Side-chain swaps in a nanobody against an SCP2 domain-containing protein

Target, an SCP2 domain-containing protein from Adineta ricciae: MPQEDLKAQVAFAEINKRAQAQPTLVKKVGAVIVFDITKGGNVQQSWTVDGKQGTIYEGKPKEGATAQVTITVDDDDFIQLATGQANAPALFAKGKLKVKGNVMLAQKLSTLFKEQSKL

Starting nanobody: QVQLVESGGGLVQAGGSLRLSCAASRRFFDYLNMAWFRQAPGKEREFVAKIIAKDGSTTYGDSVKGRFTISRDKGKNTVYLQMDSLKPEDTAVYYCAARLPPFGIDEVSDVAYWGQGTQVTVSS

The two are predicted to dock like this:
Amino acid sequence: MPQEDLKAQVAFAEINKRAQAQPTLVKKVGAVIVFDITKGGNVQQSWTVDGKQGTIYEGKPKEGATAQVTITVDDDDFIQLATGQANAPALFAKGKLKVKGNVMLAQKLSTLFKEQSKL
Amino acid sequence: QVQLVESGGGLVQAGGSLRLSCAASRRFFDYLNMAWFRQAPGKEREFVAKIIAKDGSTTYGDSVKGRFTISRDKGKNTVYLQMDSLKPEDTAVYYCAARLPPFGIDEVSDVAYWGQGTQVTVSS
Repeated sequence: MPQEDLKAQVAFAEINKRAQAQPTLVKKVGAVIVFDITKGGNVQQSWTVDGKQGTIYEGKPKEGATAQVTITVDDDDFIQLATGQANAPALFAKGKLKVKGNVMLAQKLSTLFKEQSKL
Repeated sequence: QVQLVESGGGLVQAGGSLRLSCAASRRFFDYLNMAWFRQAPGKEREFVAKIIAKDGSTTYGDSVKGRFTISRDKGKNTVYLQMDSLKPEDTAVYYCAARLPPFGIDEVSDVAYWGQGTQVTVSS
């Protein structure tokens, strides 16, 4: 099963359902972020988090949107990030998150996933 | 794909005990927040208990605190609900529920995946 090998697929599907119903969950990011999800160092699939429009979708940014940050991360590291079992600054410090663009967005990535935990 | 399979429901006398099981997909079990909900006849589905994937912390609905215990066995990809000191008002269909963090799992609208439910009937 092709896309079945990516845990990121399930994670983005859950987030996308909520983003379509509640765009403010994604708008808190405030930026257009592309995730390039890898296995064995090779990008398997990209997702765009459009924090300006409050949408999440598979692939590169749609016409009219410009990525402010591109994050390259392994699927296993991504699922830990998305589920709160790892944080973006720690992954970045270990070289497991590769960032092109505004490196300060590591804090915004933590905010992206913070809405999910009950404080 | 996340699949949830409940078992362990049945008929029990008031004051008795019952243990429900919910087996979840091995691929995702370590990442899932899991919960039990229940629906009594004529009522809306209500939160019973949850267990958080990250740290194993648990939370209970007020009506079941001190009587019910949620737990998990990572080796079997299974979450349990131990129900002690059962009362007739605990009669309901019990549903296993799950979702990936970081979203909460305290309300029906939070749930991404449901089991089919298992009937618990507590007789007087």

The site is largely helical. It includes target Lys7, Val10, Ala11, Glu14 and Arg18 on one stretch, target Ile79 and Thr83 on another, and target Gln85 in a loop. Residues are numbered sequentially along each chain, without an antibody scheme. Every structure and binding effect described here is computed rather than measured. Each mutant is made from, and compared with, the best nanobody so far, called the incumbent.

1. Binder Tyr31, in CDR1, lies against target Lys7, Ile79 and Gln85, while binder Ser109, in CDR3, has no steady partner. What follows from threonine in place of Tyr31 and histidine in place of Ser109? Prediction: The mutant underperforms in silico and cannot be placed reliably on the target. Losing the aromatic ring may matter, but neither swap is isolated.

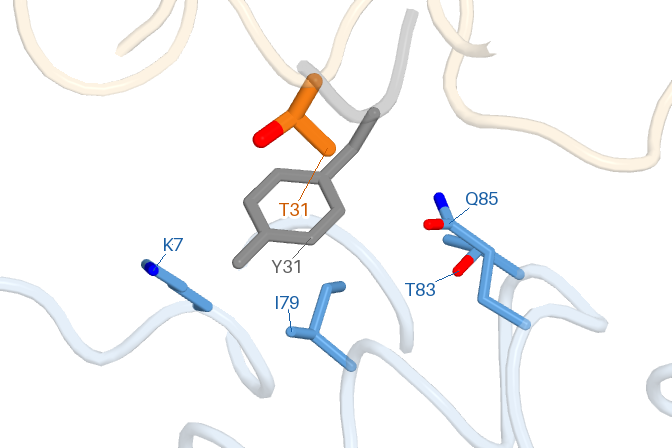
Threonine (orange) in place of binder Tyr31 (gray), with target Lys7, Ile79, Thr83 and Gln85 (blue). Here and below, any dashes link polar atoms that lie close in one sampled model; the description keeps to bonds found in a majority of the models.

2. What about tryptophan in place of that same Tyr31, plus threonine in place of Arg27, a CDR1 residue touching target Glu4? Prediction: The pair is expected to hurt. No dependable binding arrangement emerges, so crowding by the larger ring and loss of a complementary charge remain guesses.

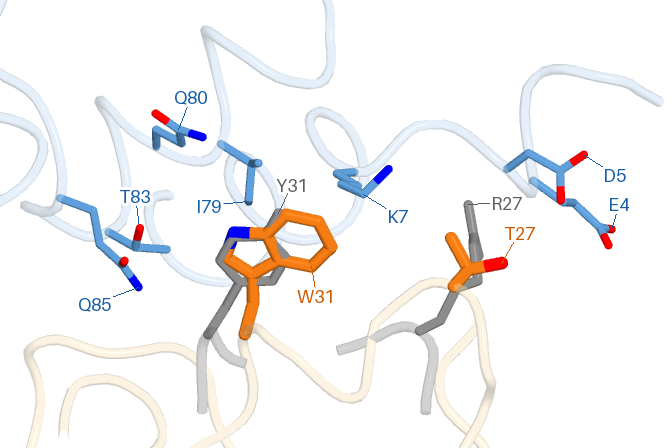
Tryptophan in place of Tyr31 and threonine in place of Arg27, with target Glu4, Lys7 and Ile79.

3. Binder Pro101, in CDR3, rests on target Thr83. How does valine in place of Pro101 fare alongside serine in place of Tyr31? Prediction: The modelled interface deteriorates, leaving the nanobody's position uncertain. Serine may cover too little of target Ile79, or valine may reshape the loop.

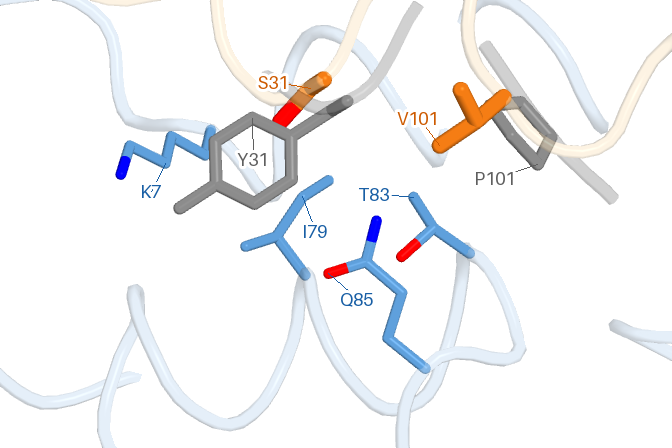
Serine in place of Tyr31 and valine in place of Pro101, with target Lys7, Ile79 and Thr83.

4. Binder Leu100, in CDR3, nestles among target Val10, Ala11, Glu14 and Thr83, its backbone hydrogen-bonded to that glutamate. What happens with asparagine in place of Leu100 and tyrosine in place of the unengaged Ser109? Prediction: The combination is predicted to be deleterious, and no convincing complex forms. A polar amide probably suits this largely nonpolar patch poorly, though the tyrosine could contribute.

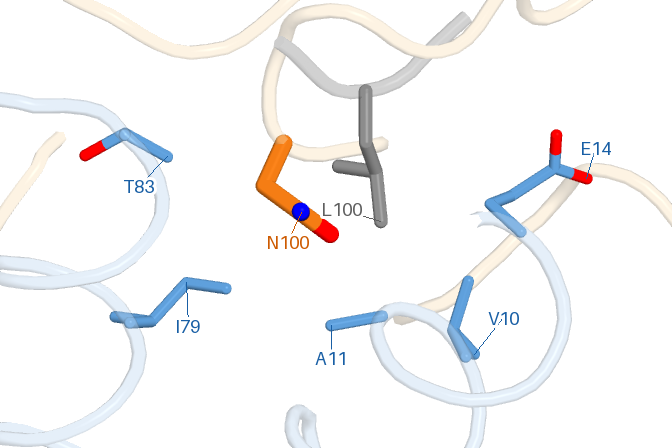
Asparagine in place of Leu100, with target Val10, Ala11, Glu14 and Thr83.

5. How does the same patch respond to isoleucine in place of Leu100, alone? Prediction: This swap is predicted to be harmful, with no trustworthy placement. Isoleucine is similarly hydrophobic but branches nearer the backbone, so shape appears to matter here.

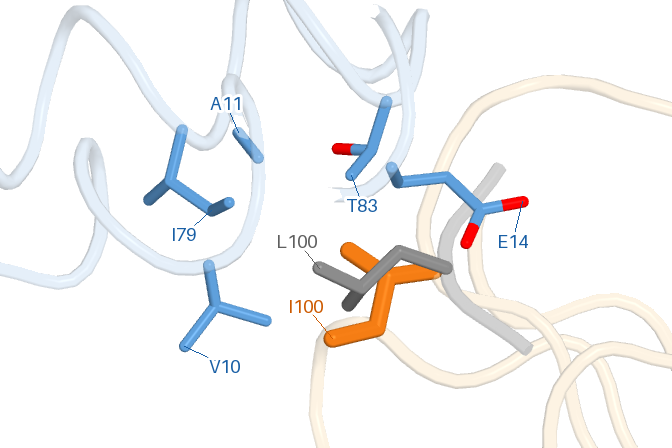
Isoleucine in place of Leu100, with target Val10, Ala11, Glu14 and Thr83.

6. In CDR3, Arg99 forms a salt bridge with target Glu14, and Phe103 leans on target Arg18. What comes of glycine in place of Arg99 and tyrosine in place of Phe103? Prediction: The mutant underperforms in silico, and its contacts are unresolved. Glycine might loosen the loop, or the added hydroxyl might fit poorly.

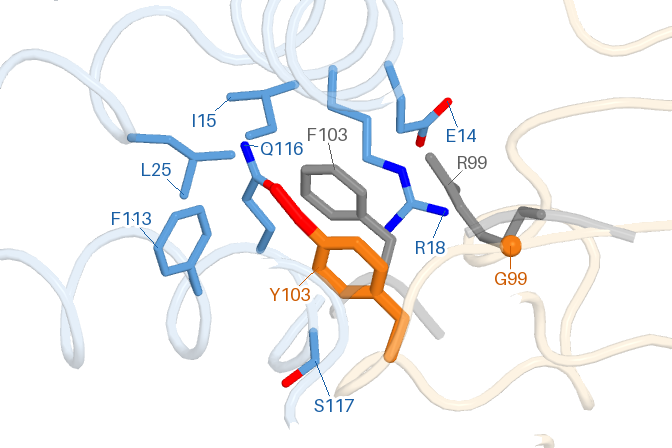
Glycine in place of Arg99 and tyrosine in place of Phe103, with target Glu14, Arg18 and Phe113.

7. CDR3 residues Ala112 and Tyr113 both touch target Glu14, the tyrosine also hydrogen-bonding to it. What is the effect of isoleucine in place of Ala112 and arginine in place of Tyr113? Prediction: Together they are expected to hurt. The complex is too uncertain to interpret, but a positive charge may be a poor exchange for the tyrosine's fit.

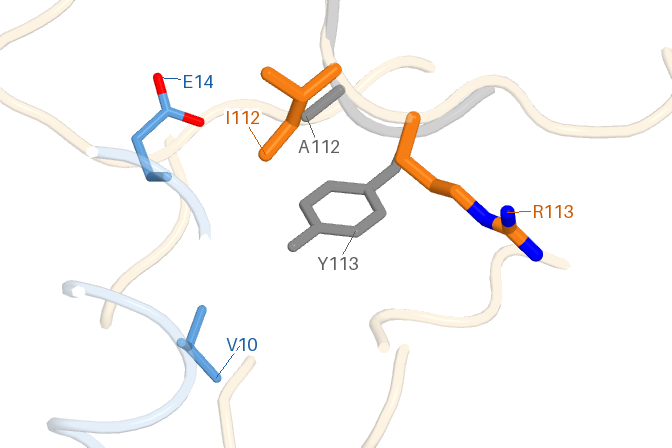
Isoleucine in place of Ala112 and arginine in place of Tyr113, with target Val10 and Glu14.

8. What does glutamine in place of Tyr113 do on its own, beside target Glu14? Prediction: The modelled interface deteriorates, and the nanobody finds no clear seat. Glutamine can also donate hydrogen bonds, which suggests that the ring's reach or surface matters.

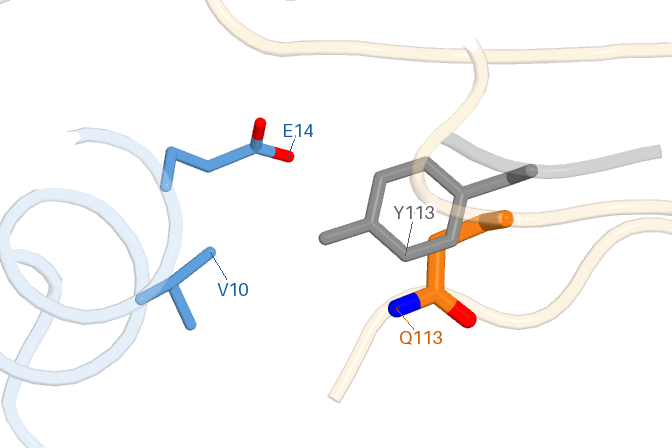
Glutamine in place of Tyr113, with target Val10 and Glu14.

9. How does lysine in place of Arg99, the salt-bridge partner of target Glu14, compare? Prediction: The swap is predicted to be beneficial, and this mutant becomes the incumbent. The lysine lacks the bridge and sits near the like charge of target Arg18, so the contacts do not explain the gain.

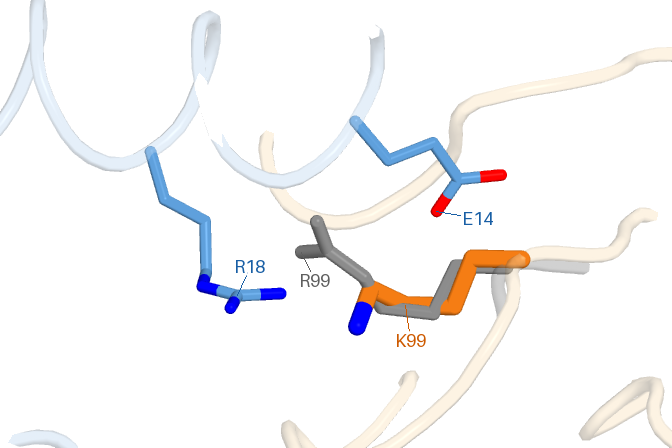
Lysine in place of Arg99, with target Glu14 and Arg18.

10. Binder Pro101 meets target Thr83, and binder Pro102 now lies against target Arg18, Phe113, Lys114 and Glu115. What results from glycine in place of Pro101 and alanine in place of Pro102? Prediction: The modelled interface improves greatly, and both swaps are carried forward. The new residues only graze the target, but binder Leu100 gains contact with target Ile79. A more flexible loop may let the leucine settle better.

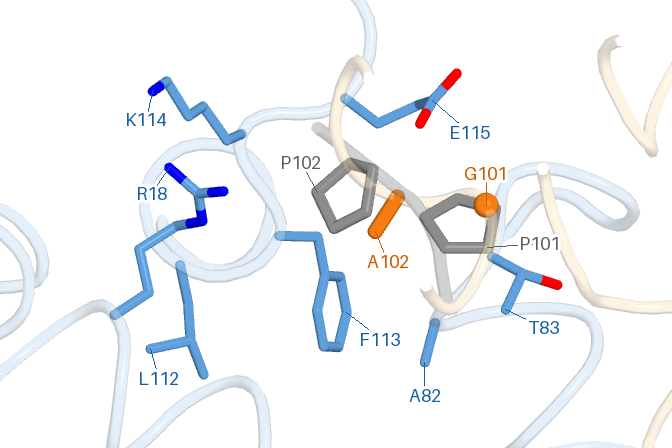
Glycine in place of Pro101 and alanine in place of Pro102, with target Arg18, Thr83 and Phe113.

11. Binder Tyr31 now contacts target Lys7, Ile79 and Thr83, and binder Tyr113 still holds target Glu14. What about isoleucine in place of Tyr31 and threonine in place of Tyr113? Prediction: The pair is predicted to be strongly deleterious. Isoleucine keeps only target Ile79, which binder Leu100 loses, and threonine has no steady partner. New contacts from binder Arg27 to target Asp5 and binder Val111 to target Lys17 apparently cannot make up for the two rings.

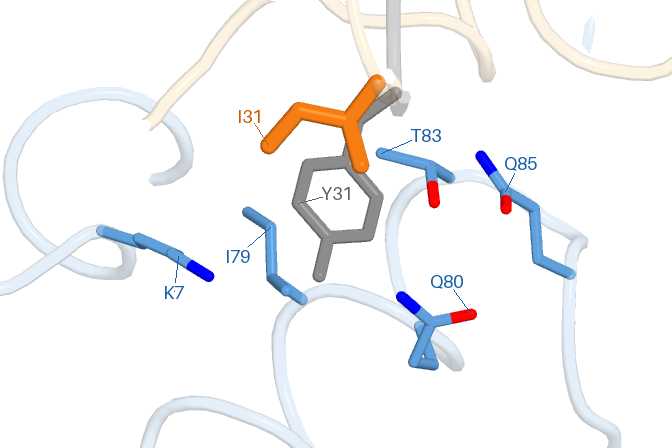
Isoleucine in place of Tyr31, with target Lys7, Ile79 and Thr83.

12. Binder Ala102 skims the target around Thr83 and Phe113. How does glutamine in place of Ala102 fare with serine in place of Tyr31? Prediction: This mutant underperforms badly in silico. Glutamine rests on target Thr83 and Gly84, and binder Lys99 pairs with target Glu115. However, serine merely brushes the target, and binder Lys54, in CDR2, loses its hydrogen bond to the backbone of target Gly84. These losses probably outweigh the gains.

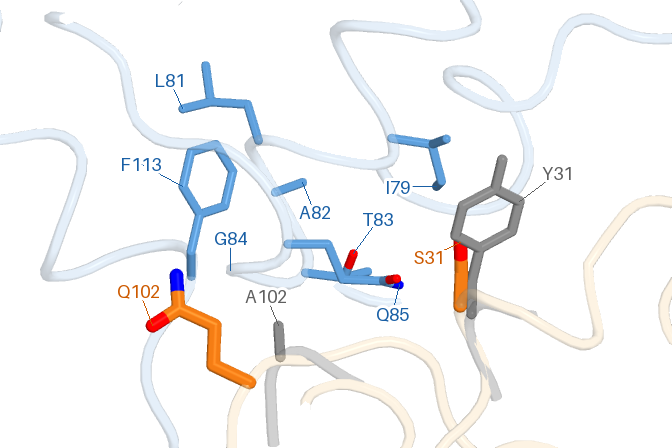
Glutamine in place of Ala102 and serine in place of Tyr31, with target Ile79, Thr83 and Gly84.

13. What follows from asparagine in place of Gly101, which scarcely reaches target Thr83? Prediction: It is expected to hurt considerably. The asparagine makes a backbone hydrogen bond to target Glu14, but binder Leu100 leaves target Ile79 and Thr83, and binder Tyr113 loses its packing against target Glu14. A side chain here seems to displace more valuable contacts.

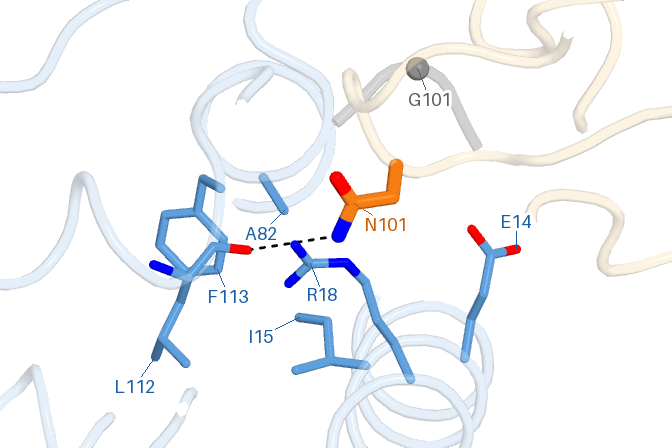
Asparagine in place of Gly101, the old binder overlaid on the new pose, with target Glu14, Arg18 and Phe113.

14. Binder Asp30, in CDR1, has a backbone hydrogen bond with target Gln85, while binder Leu100 spans target Val10, Ala11, Glu14, Ile79 and Thr83. What do glutamate in place of Asp30 and asparagine in place of Leu100 do? Prediction: They are predicted to be very harmful, leaving no credible docking arrangement. Losing the leucine is the likelier cause, given mutants 4 and 5, although glutamate is never tested alone.

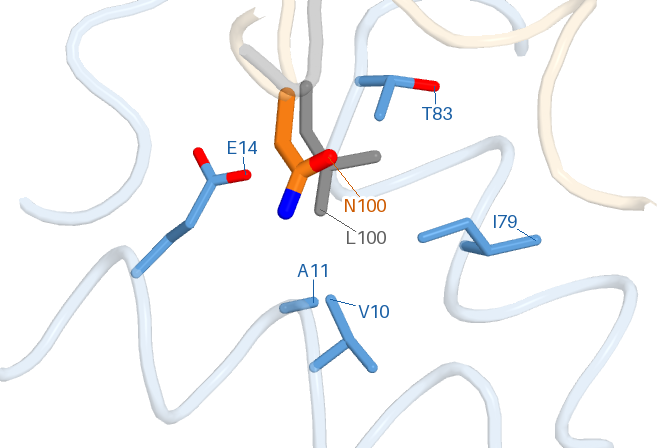
Asparagine in place of Leu100, overlaid on the earlier pose, with target Val10, Glu14 and Ile79.

15. Binder Phe103 now touches target Arg18, Phe113 and Lys114. What is the effect of leucine in place of Phe103? Prediction: The swap is predicted to be roughly neutral, and the incumbent stays. Leucine lies against target Ser117 instead, and binder Arg27 gains a salt bridge to target Glu4. The ring appears dispensable.

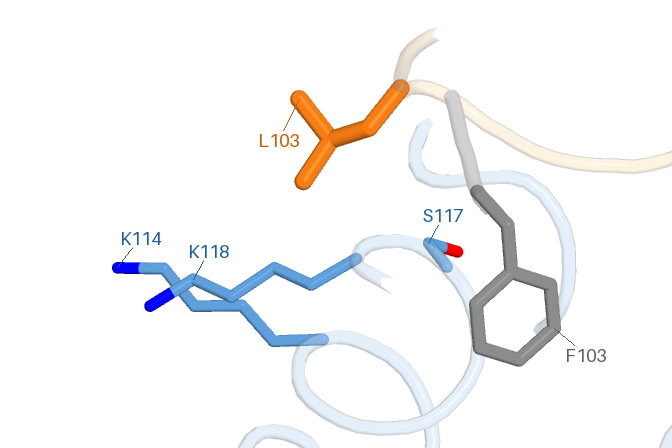
Leucine in place of Phe103, the old binder overlaid on the new pose, with target Lys114, Ser117 and Lys118.

16. What if leucine in place of Phe103 comes with proline in place of Ala102, which only skims the target? Prediction: The mutant outperforms the incumbent in silico and replaces it. Proline sits on target Thr83, leucine on target Arg18, and binder Arg27 on target Lys7. Since leucine alone is neutral, proline probably supplies the gain in this pairing, perhaps by steadying the loop.

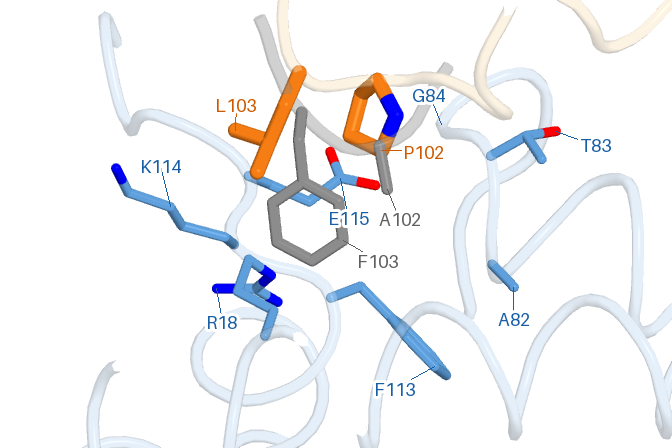
Proline in place of Ala102 and leucine in place of Phe103, with target Arg18, Thr83 and Phe113.

The best design overall is mutant 16: QVQLVESGGGLVQAGGSLRLSCAASRRFFDYLNMAWFRQAPGKEREFVAKIIAKDGSTTYGDSVKGRFTISRDKGKNTVYLQMDSLKPEDTAVYYCAAKLGPLGIDEVSDVAYWGQGTQVTVSS

It carries lysine in place of Arg99, glycine in place of Pro101 and leucine in place of Phe103, with the original Pro102 restored. It far outperforms the starting nanobody in silico, and its interface is modelled with confidence.

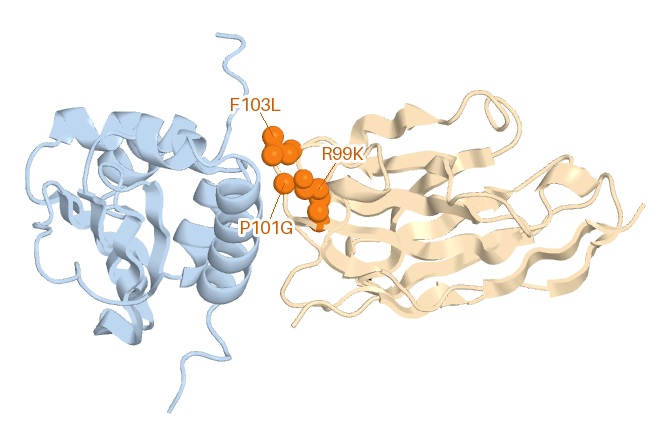
The whole final complex, with the target pale blue, the binder pale orange and side chains that differ from the start as orange spheres.

The predictions favor an interface built around binder Leu100, which bridges the target helices bearing Val10 and Ile79. They also favor tyrosine at binder position 31, covering target Ile79 and Thr83, and at binder position 113, offering a ring and a hydrogen bond to target Glu14. Every mutant lacking Tyr31 does worse, though each carries a second swap. Around these, binder Arg27 and Phe28 cover target Lys7, while binder Asp30 and Lys54 hydrogen-bond to the target loop at Gln85 and Gly84.

Within CDR3, the favored pattern is lysine at 99, glycine at 101 and proline at 102, with leucine tolerated at 103. Lys99 and Gly101 make no firm target contact in the final model, so they may act through loop shape. The predictions argue against polar or beta-branched residues at binder position 100, asparagine at 101, and giving up either tyrosine.